Student: The target is the tail completion protein, with this sequence: MSNTLIRKALNSVVEELSASLSTNQRPIKVNWENVKGDHANGNGVYLEPYLLPAPTQFVGFQQKGRIYAGVYQVAVVFPAGAGTQYASELADAIATSAKWQGVKIAGAAFQLQDAPYTSSVIEDIDRARIVVSVLYNCCA

The starting minibinder is: HHAGEARLARALAGLSPRRQLLMAVLHQQIVRVYRRRGESEDAVDRATERLARALGRPRLIRSLAAELLGPEAMRRNPAFYREIERQ

This is the structural model for those sequences.
């Protein structure tokens, strides 16, 4: 068990969501963490995942178990000034997806610590974003 | 070297779930703004550590955000910072 496996599992949820939420008219791409993406200069909506892992803790009798916890974020990034309704609907769909509860990691018990949170709109000059945050733990 | 991130994660764990989520969003904004400015990863880590130290002192969050992100970023996002102050 490692934060690498957790990142991979959570990134797979985002990959599935981007595919299921995309249409031919409105494709949705993912700008993966620390990867220069083609859509860094894009004009459409894209997702930006980010993992903030907490320090691993020993748990249980005799400290045999470990808890990996943290916050996983998926920003819905969209053009500033073009209205927010579509991005808000995407963020809501991501936050309420049953796929977060379906995450499986071999030899580990993944769970949400709370319902995913959707932020207010965060605006910058050219881009705006709504950030979906997933508070999790994973015991192994 | 990500000492700031480790400190942030530890400090977040001591907060309510709602505050954890809000502070994680603020952290994402700091990281994104710093990287857009071309700041080094050391600078990102130092900013992250400053946020981590401020989490126990809520009155400092607004002034720190203004320093790290600039007042325009805060003026652009009054609802987000109002929510942070409410928590």

Tutor: All structures and binding changes here are computed predictions, unconfirmed by measurement.

Student: Would a variant with binder arginine 32 to aspartate and arginine 36 to histidine beat the starting design?

Tutor: Probably not; it is predicted to fall far short. Originally, Arg32 rests against target Arg129 despite their like charges, and Arg36 forms a salt bridge with target Asp124. The variant has no reliable pose. Shorter, mostly neutral histidine may lose that bridge, but either swap could be responsible.

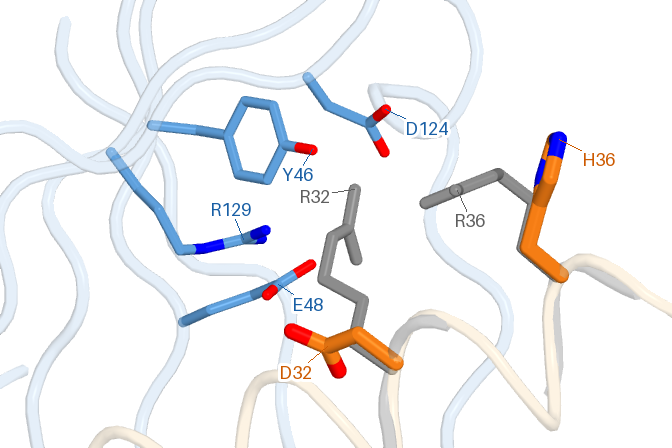
Arginine 32 to aspartate and arginine 36 to histidine, overlaid near target Asp124 and Arg129, with old side chains gray, new ones orange and target residues blue. Only one of the repeated predictions is pictured each time, with dashes for its possible hydrogen bonds; the text counts only contacts that most of the models share.

Student: What do alanine 6 to isoleucine and phenylalanine 80 to arginine do to the complex?

Tutor: They greatly weaken predicted binding. Ala6 only grazes target Pro55, whereas Phe80 packs against target Ile122. The new contacts are uncertain, but charged arginine plausibly suits that hydrophobic partner poorly.

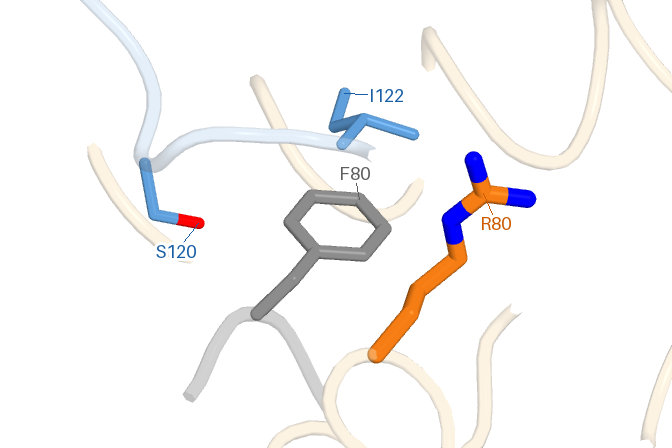
Phenylalanine 80 to arginine, near target Ser120 and Ile122.

Student: Does the variant with leucine 21 to serine and serine 63 to aspartate lose affinity?

Tutor: No, it shows a large predicted gain and becomes the current lead. Leu21 touches target Tyr117 and Ser133; Ser21 keeps only Tyr117. Binder Gln28 trades packing against target Val131 for a hydrogen bond to target Gln73. Smaller serine may let its helix settle better against the target's strands. Position 63 makes no lasting contact either way, though it could still contribute.

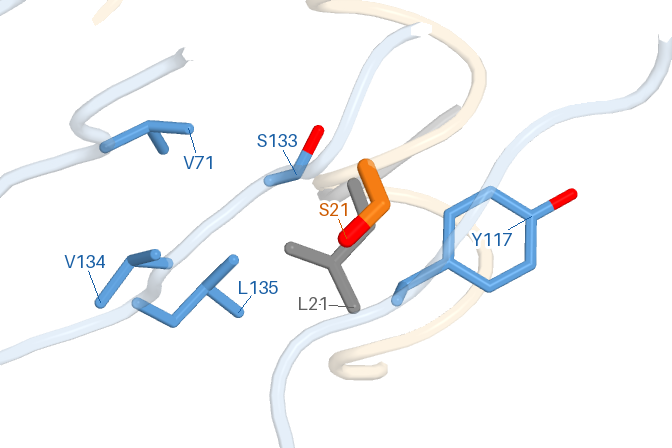
Leucine 21 to serine, near target Tyr117 and Ser133.

Student: How do alanine 24 to glutamate and arginine 32 to methionine change affinity?

Tutor: They are predicted to lower it sharply, leaving no dependable pose. In the current lead, Ala24 touches target Val71 and makes a backbone hydrogen bond with target Gln73, while Arg32 now pairs with target Glu48. Neutral methionine cannot keep that salt bridge, which may matter.

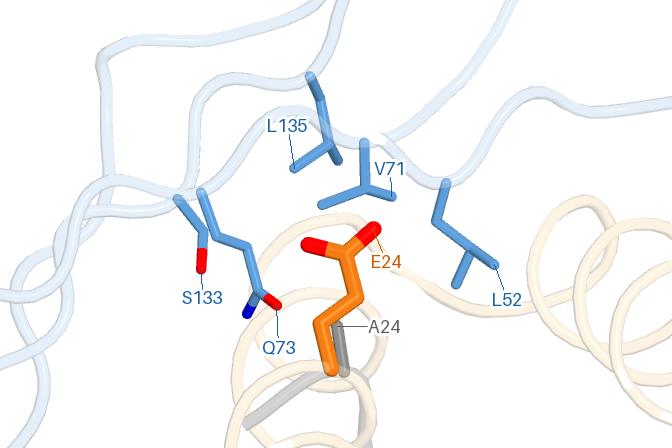
Alanine 24 to glutamate, overlaid near target Val71 and Gln73.

Student: With leucine 12 to tryptophan, leucine 22 to phenylalanine and arginine 32 to tryptophan, is the binder stronger or weaker?

Tutor: Much weaker, by prediction. Trp12 packs against target Leu52, which Leu12 only brushes, but position 22 loses target Tyr117. Trp32 lies against target Ala75, Arg129 and Val131, without the Glu48 bridge. The added packing apparently cannot repay the losses.

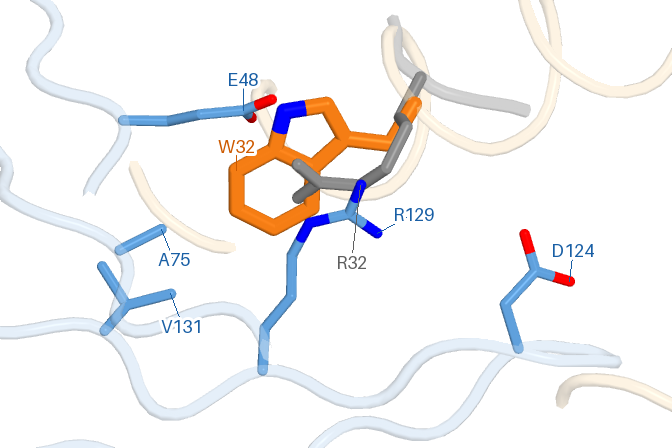
Arginine 32 to tryptophan, near target Glu48, Ala75, Arg129 and Val131.

Student: Would arginine 10 to glutamate, histidine 27 to tyrosine and tyrosine 81 to phenylalanine beat the current lead?

Tutor: Most likely; predicted binding improves, and all three swaps carry forward. Position 10 still touches target Pro55, position 27 loosens against target Tyr50, and position 81 still has no steady partner. Those contacts don't explain the gain. Elsewhere, some contacts vanish, but binder Pro17 gains target Leu135 and binder Gln29 hydrogen bonds to target Asp124, which may help.

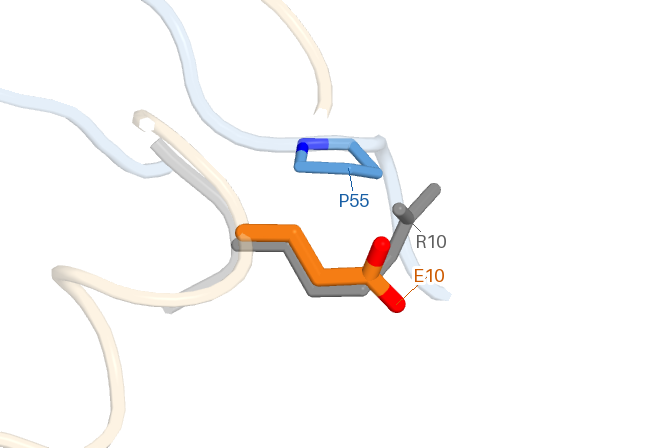
Arginine 10 to glutamate, beside target Pro55.

Student: What do glutamate 10 to arginine, serine 21 to isoleucine and leucine 22 to histidine do to the complex?

Tutor: They are expected to weaken it greatly. Position 10 keeps target Pro55, and Ile21 adds target Ser133 and Leu135. However, His22 nearly loses target Tyr117, and binder Glu83 loses its hydrogen bond to that ring. Disruption around this tyrosine is a plausible cause.

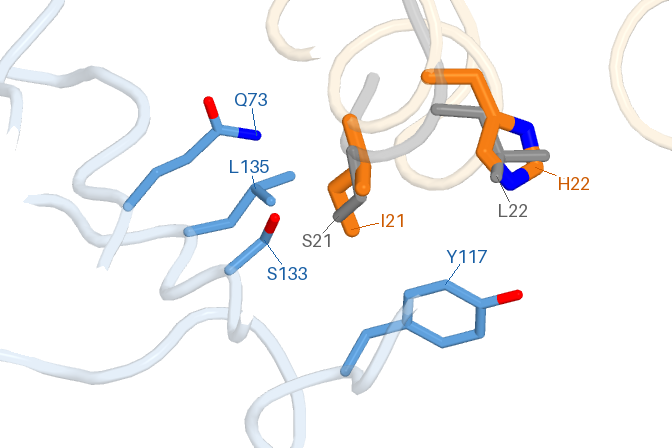
Serine 21 to isoleucine and leucine 22 to histidine, near target Tyr117, Ser133 and Leu135.

Student: Does the variant with alanine 9 to leucine, alanine 24 to glutamate and tyrosine 27 to arginine lose affinity?

Tutor: No, predicted affinity is about the same, and the current lead stays. Glu24 replaces alanine's faint contacts with packing against target Tyr50, Leu52 and Gln73, plus a hydrogen bond to Tyr50. Position 9 loosens against target Leu52, and position 27 still grazes Tyr50. So glutamate can fit at 24, suggesting that methionine 32 is the trouble in their earlier pairing.

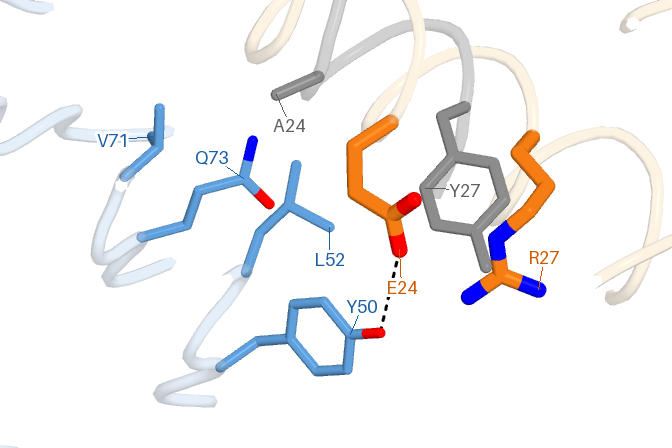
Alanine 24 to glutamate and tyrosine 27 to arginine, near target Tyr50, Leu52 and Gln73.

Student: How do arginine 18 to alanine and arginine 36 to lysine change affinity?

Tutor: Computed affinity drops steeply. Ala18 hardly reaches target Tyr117, which Arg18 leans against. Lys36 keeps the bridge to target Asp124 but loses target Ile125. Arginine's long packing surface may matter at both positions.

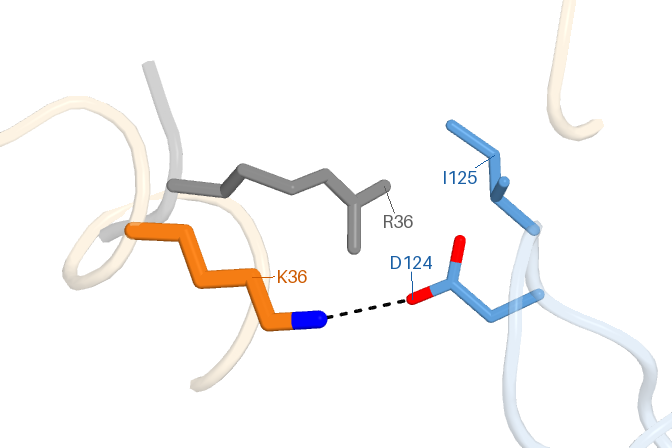
Arginine 36 to lysine, near target Asp124 and Ile125.

Student: Would alanine 6 to phenylalanine, arginine 18 to aspartate and glutamate 83 to leucine give a stronger or weaker binder?

Tutor: A far weaker one is predicted, with no trustworthy pose. Ala6 is peripheral, but Arg18 packs against target Tyr117, and Glu83 hydrogen bonds to target Tyr117 and Ser120. Leucine's side chain cannot make those bonds, which may contribute.

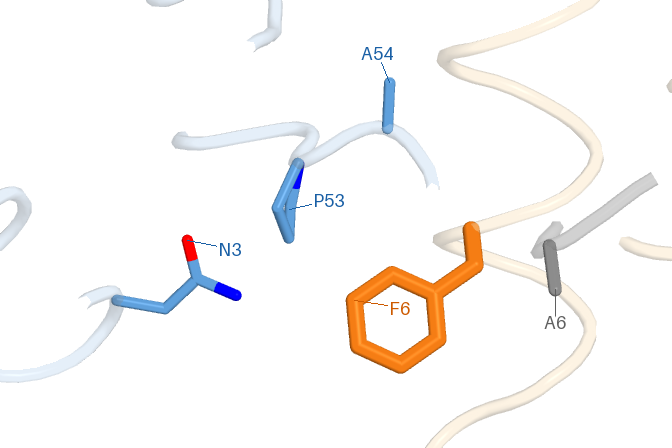
Alanine 6 to phenylalanine, near target Asn3, Pro53 and Ala54.

Student: Would tyrosine 27 to valine with asparagine 77 to isoleucine beat the current lead?

Tutor: Probably not; modelled binding is far worse and the pose unresolved. Tyr27 only skims target Tyr50, while Asn77, in a binder loop, hydrogen bonds to the backbone of target Glu123. Nonpolar isoleucine may remove that anchor.

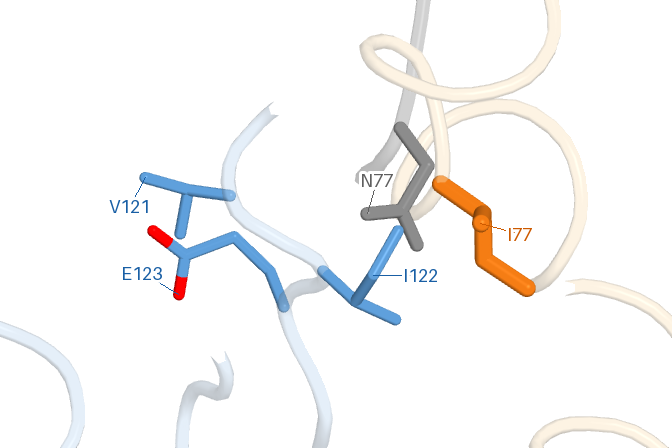
Asparagine 77 to isoleucine, overlaid near target Ile122 and Glu123.

Student: What do glutamine 20 to alanine, serine 21 to lysine and arginine 32 to alanine do to the complex?

Tutor: They weaken it severely in the prediction. Lys21 reaches farther than serine, gaining a salt bridge to target Asp114. But Ala20 loses target Leu135, Ala32 loses target Glu48, and binder Arg18 and Leu22 stop packing against target Tyr117. The new bridge seems insufficient compensation.

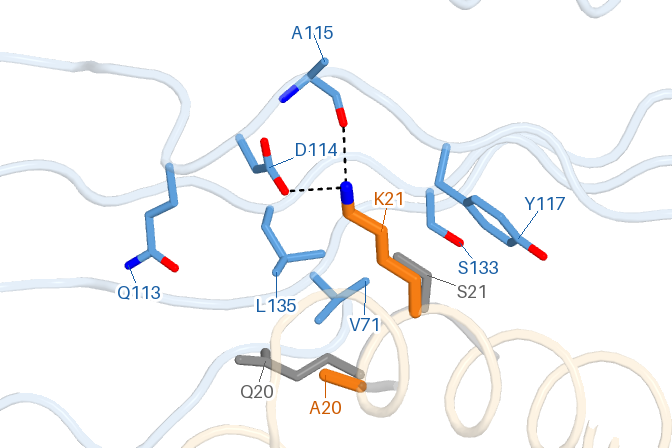
Serine 21 to lysine and glutamine 20 to alanine, near target Asp114, Tyr117 and Leu135.

Student: Does the variant with glutamine 20 to valine, tyrosine 27 to tryptophan and arginine 76 to valine lose affinity?

Tutor: Yes, a large loss is predicted. Gln20 touches target Leu135, and Arg76 lies along target Glu123, Asp124 and Ile125. Valines may be too short, or Trp27 too bulky; without a credible pose, the cause stays open.

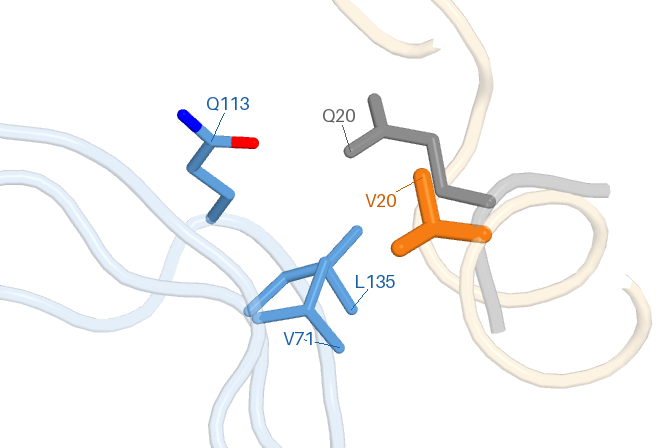
Glutamine 20 to valine, overlaid near target Val71, Gln113 and Leu135.

Student: How do serine 21 to tryptophan and arginine 32 to tryptophan change affinity?

Tutor: They are expected to lower it greatly, and no clear pose emerges. Tryptophan may crowd Ser21's place beside target Gln73 and Tyr117, while Trp32 cannot form the salt bridge to target Glu48.

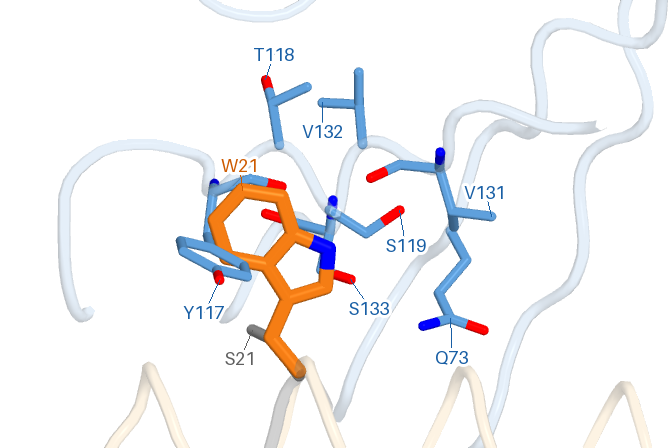
Serine 21 to tryptophan, overlaid near target Gln73, Tyr117 and Ser133.

Student: With arginine 32 to glutamate and arginine 76 to lysine, is the binder stronger or weaker?

Tutor: Far weaker, as modelled, with its placement uncertain. Glu32 might attract target Arg129, but could repel target Glu48, arginine's partner. Lys76 keeps its charge yet may cover the target loop less well.

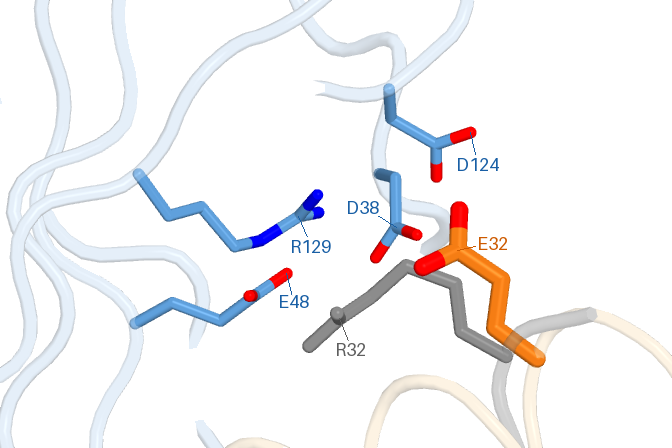
Arginine 32 to glutamate, overlaid near target Glu48, Asp124 and Arg129.

Student: Would arginine 32 to threonine with arginine 76 to glutamate beat the current lead?

Tutor: Probably not; predicted binding falls far short, without a settled pose. Threonine cannot replace the bridge to target Glu48, and Glu76 may be repelled by target Glu123 and Asp124, where Arg76 rests.

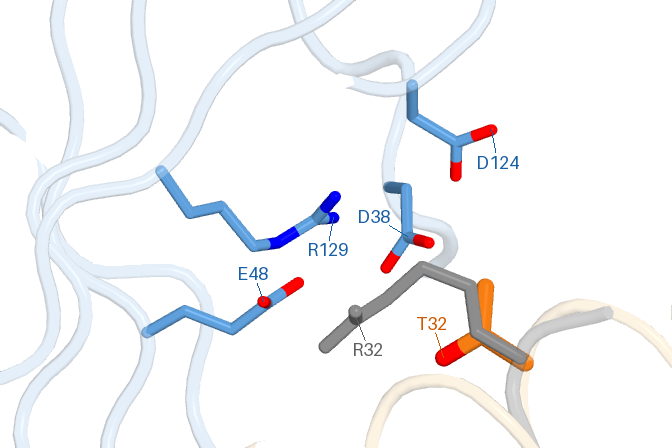
Arginine 32 to threonine, overlaid near target Glu48 and Arg129.

Student: What do leucine 12 to glutamate, asparagine 77 to arginine and phenylalanine 80 to aspartate do to the complex?

Tutor: They greatly weaken computed binding and leave the new contacts unknown. Leu12 only brushes target Leu52, so the likelier costs are Asn77's hydrogen bond to target Glu123 and Phe80's hydrophobic contact with target Ile122.

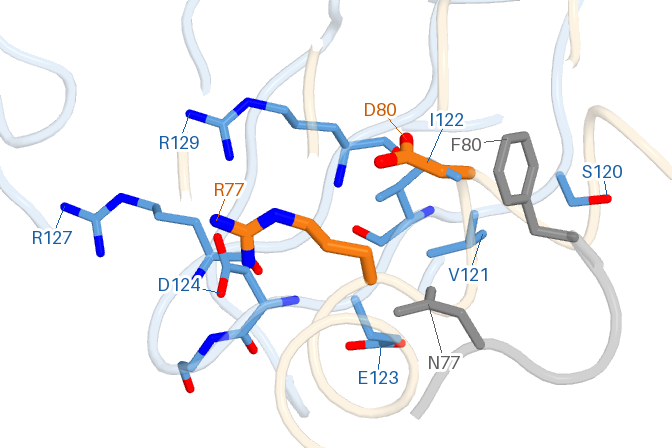
Asparagine 77 to arginine and phenylalanine 80 to aspartate, overlaid near target Ile122 and Glu123.

Student: Which design is best overall?

Tutor: The current lead, predicted to bind far better than the start. It carries arginine 10 to glutamate, leucine 21 to serine, histidine 27 to tyrosine, serine 63 to aspartate and tyrosine 81 to phenylalanine.

Its sequence is: HHAGEARLAEALAGLSPRRQSLMAVLYQQIVRVYRRRGESEDAVDRATERLARALGRPRLIRDLAAELLGPEAMRRNPAFFREIERQ

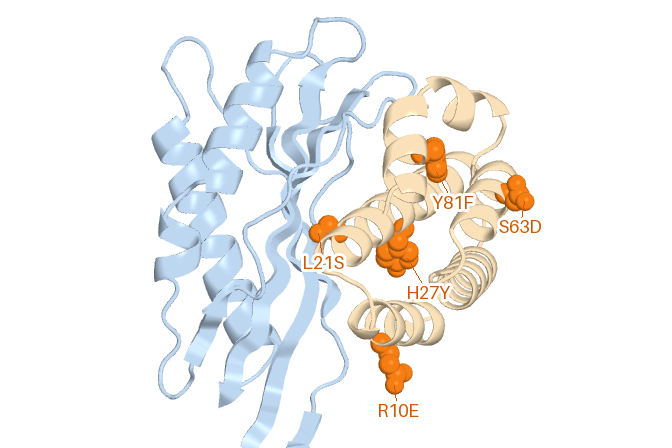
The final complex, with the target pale blue, the binder pale orange and side chains changed from the start as orange spheres.

Student: What does this target want from a binder?

Tutor: Every variant combines swaps, so individual preferences are inferences. The predictions favor small serine at binder position 21, with Arg18 and Leu22 packing against target Tyr117 and Glu83 hydrogen bonding to it. Along the target's strands, they favor binder Gln20 against Leu135 and binder Arg32 paired with Glu48.

At the target loop from Ile122 to Ile125, they favor long, positive arginines at binder positions 36 and 76, hydrogen bonding from Gln29 and Asn77, and a hydrophobic ring at 80. They disfavor bulk at 21, replacing Arg32, charge at 80, and new contacts gained at the expense of those around target Tyr117.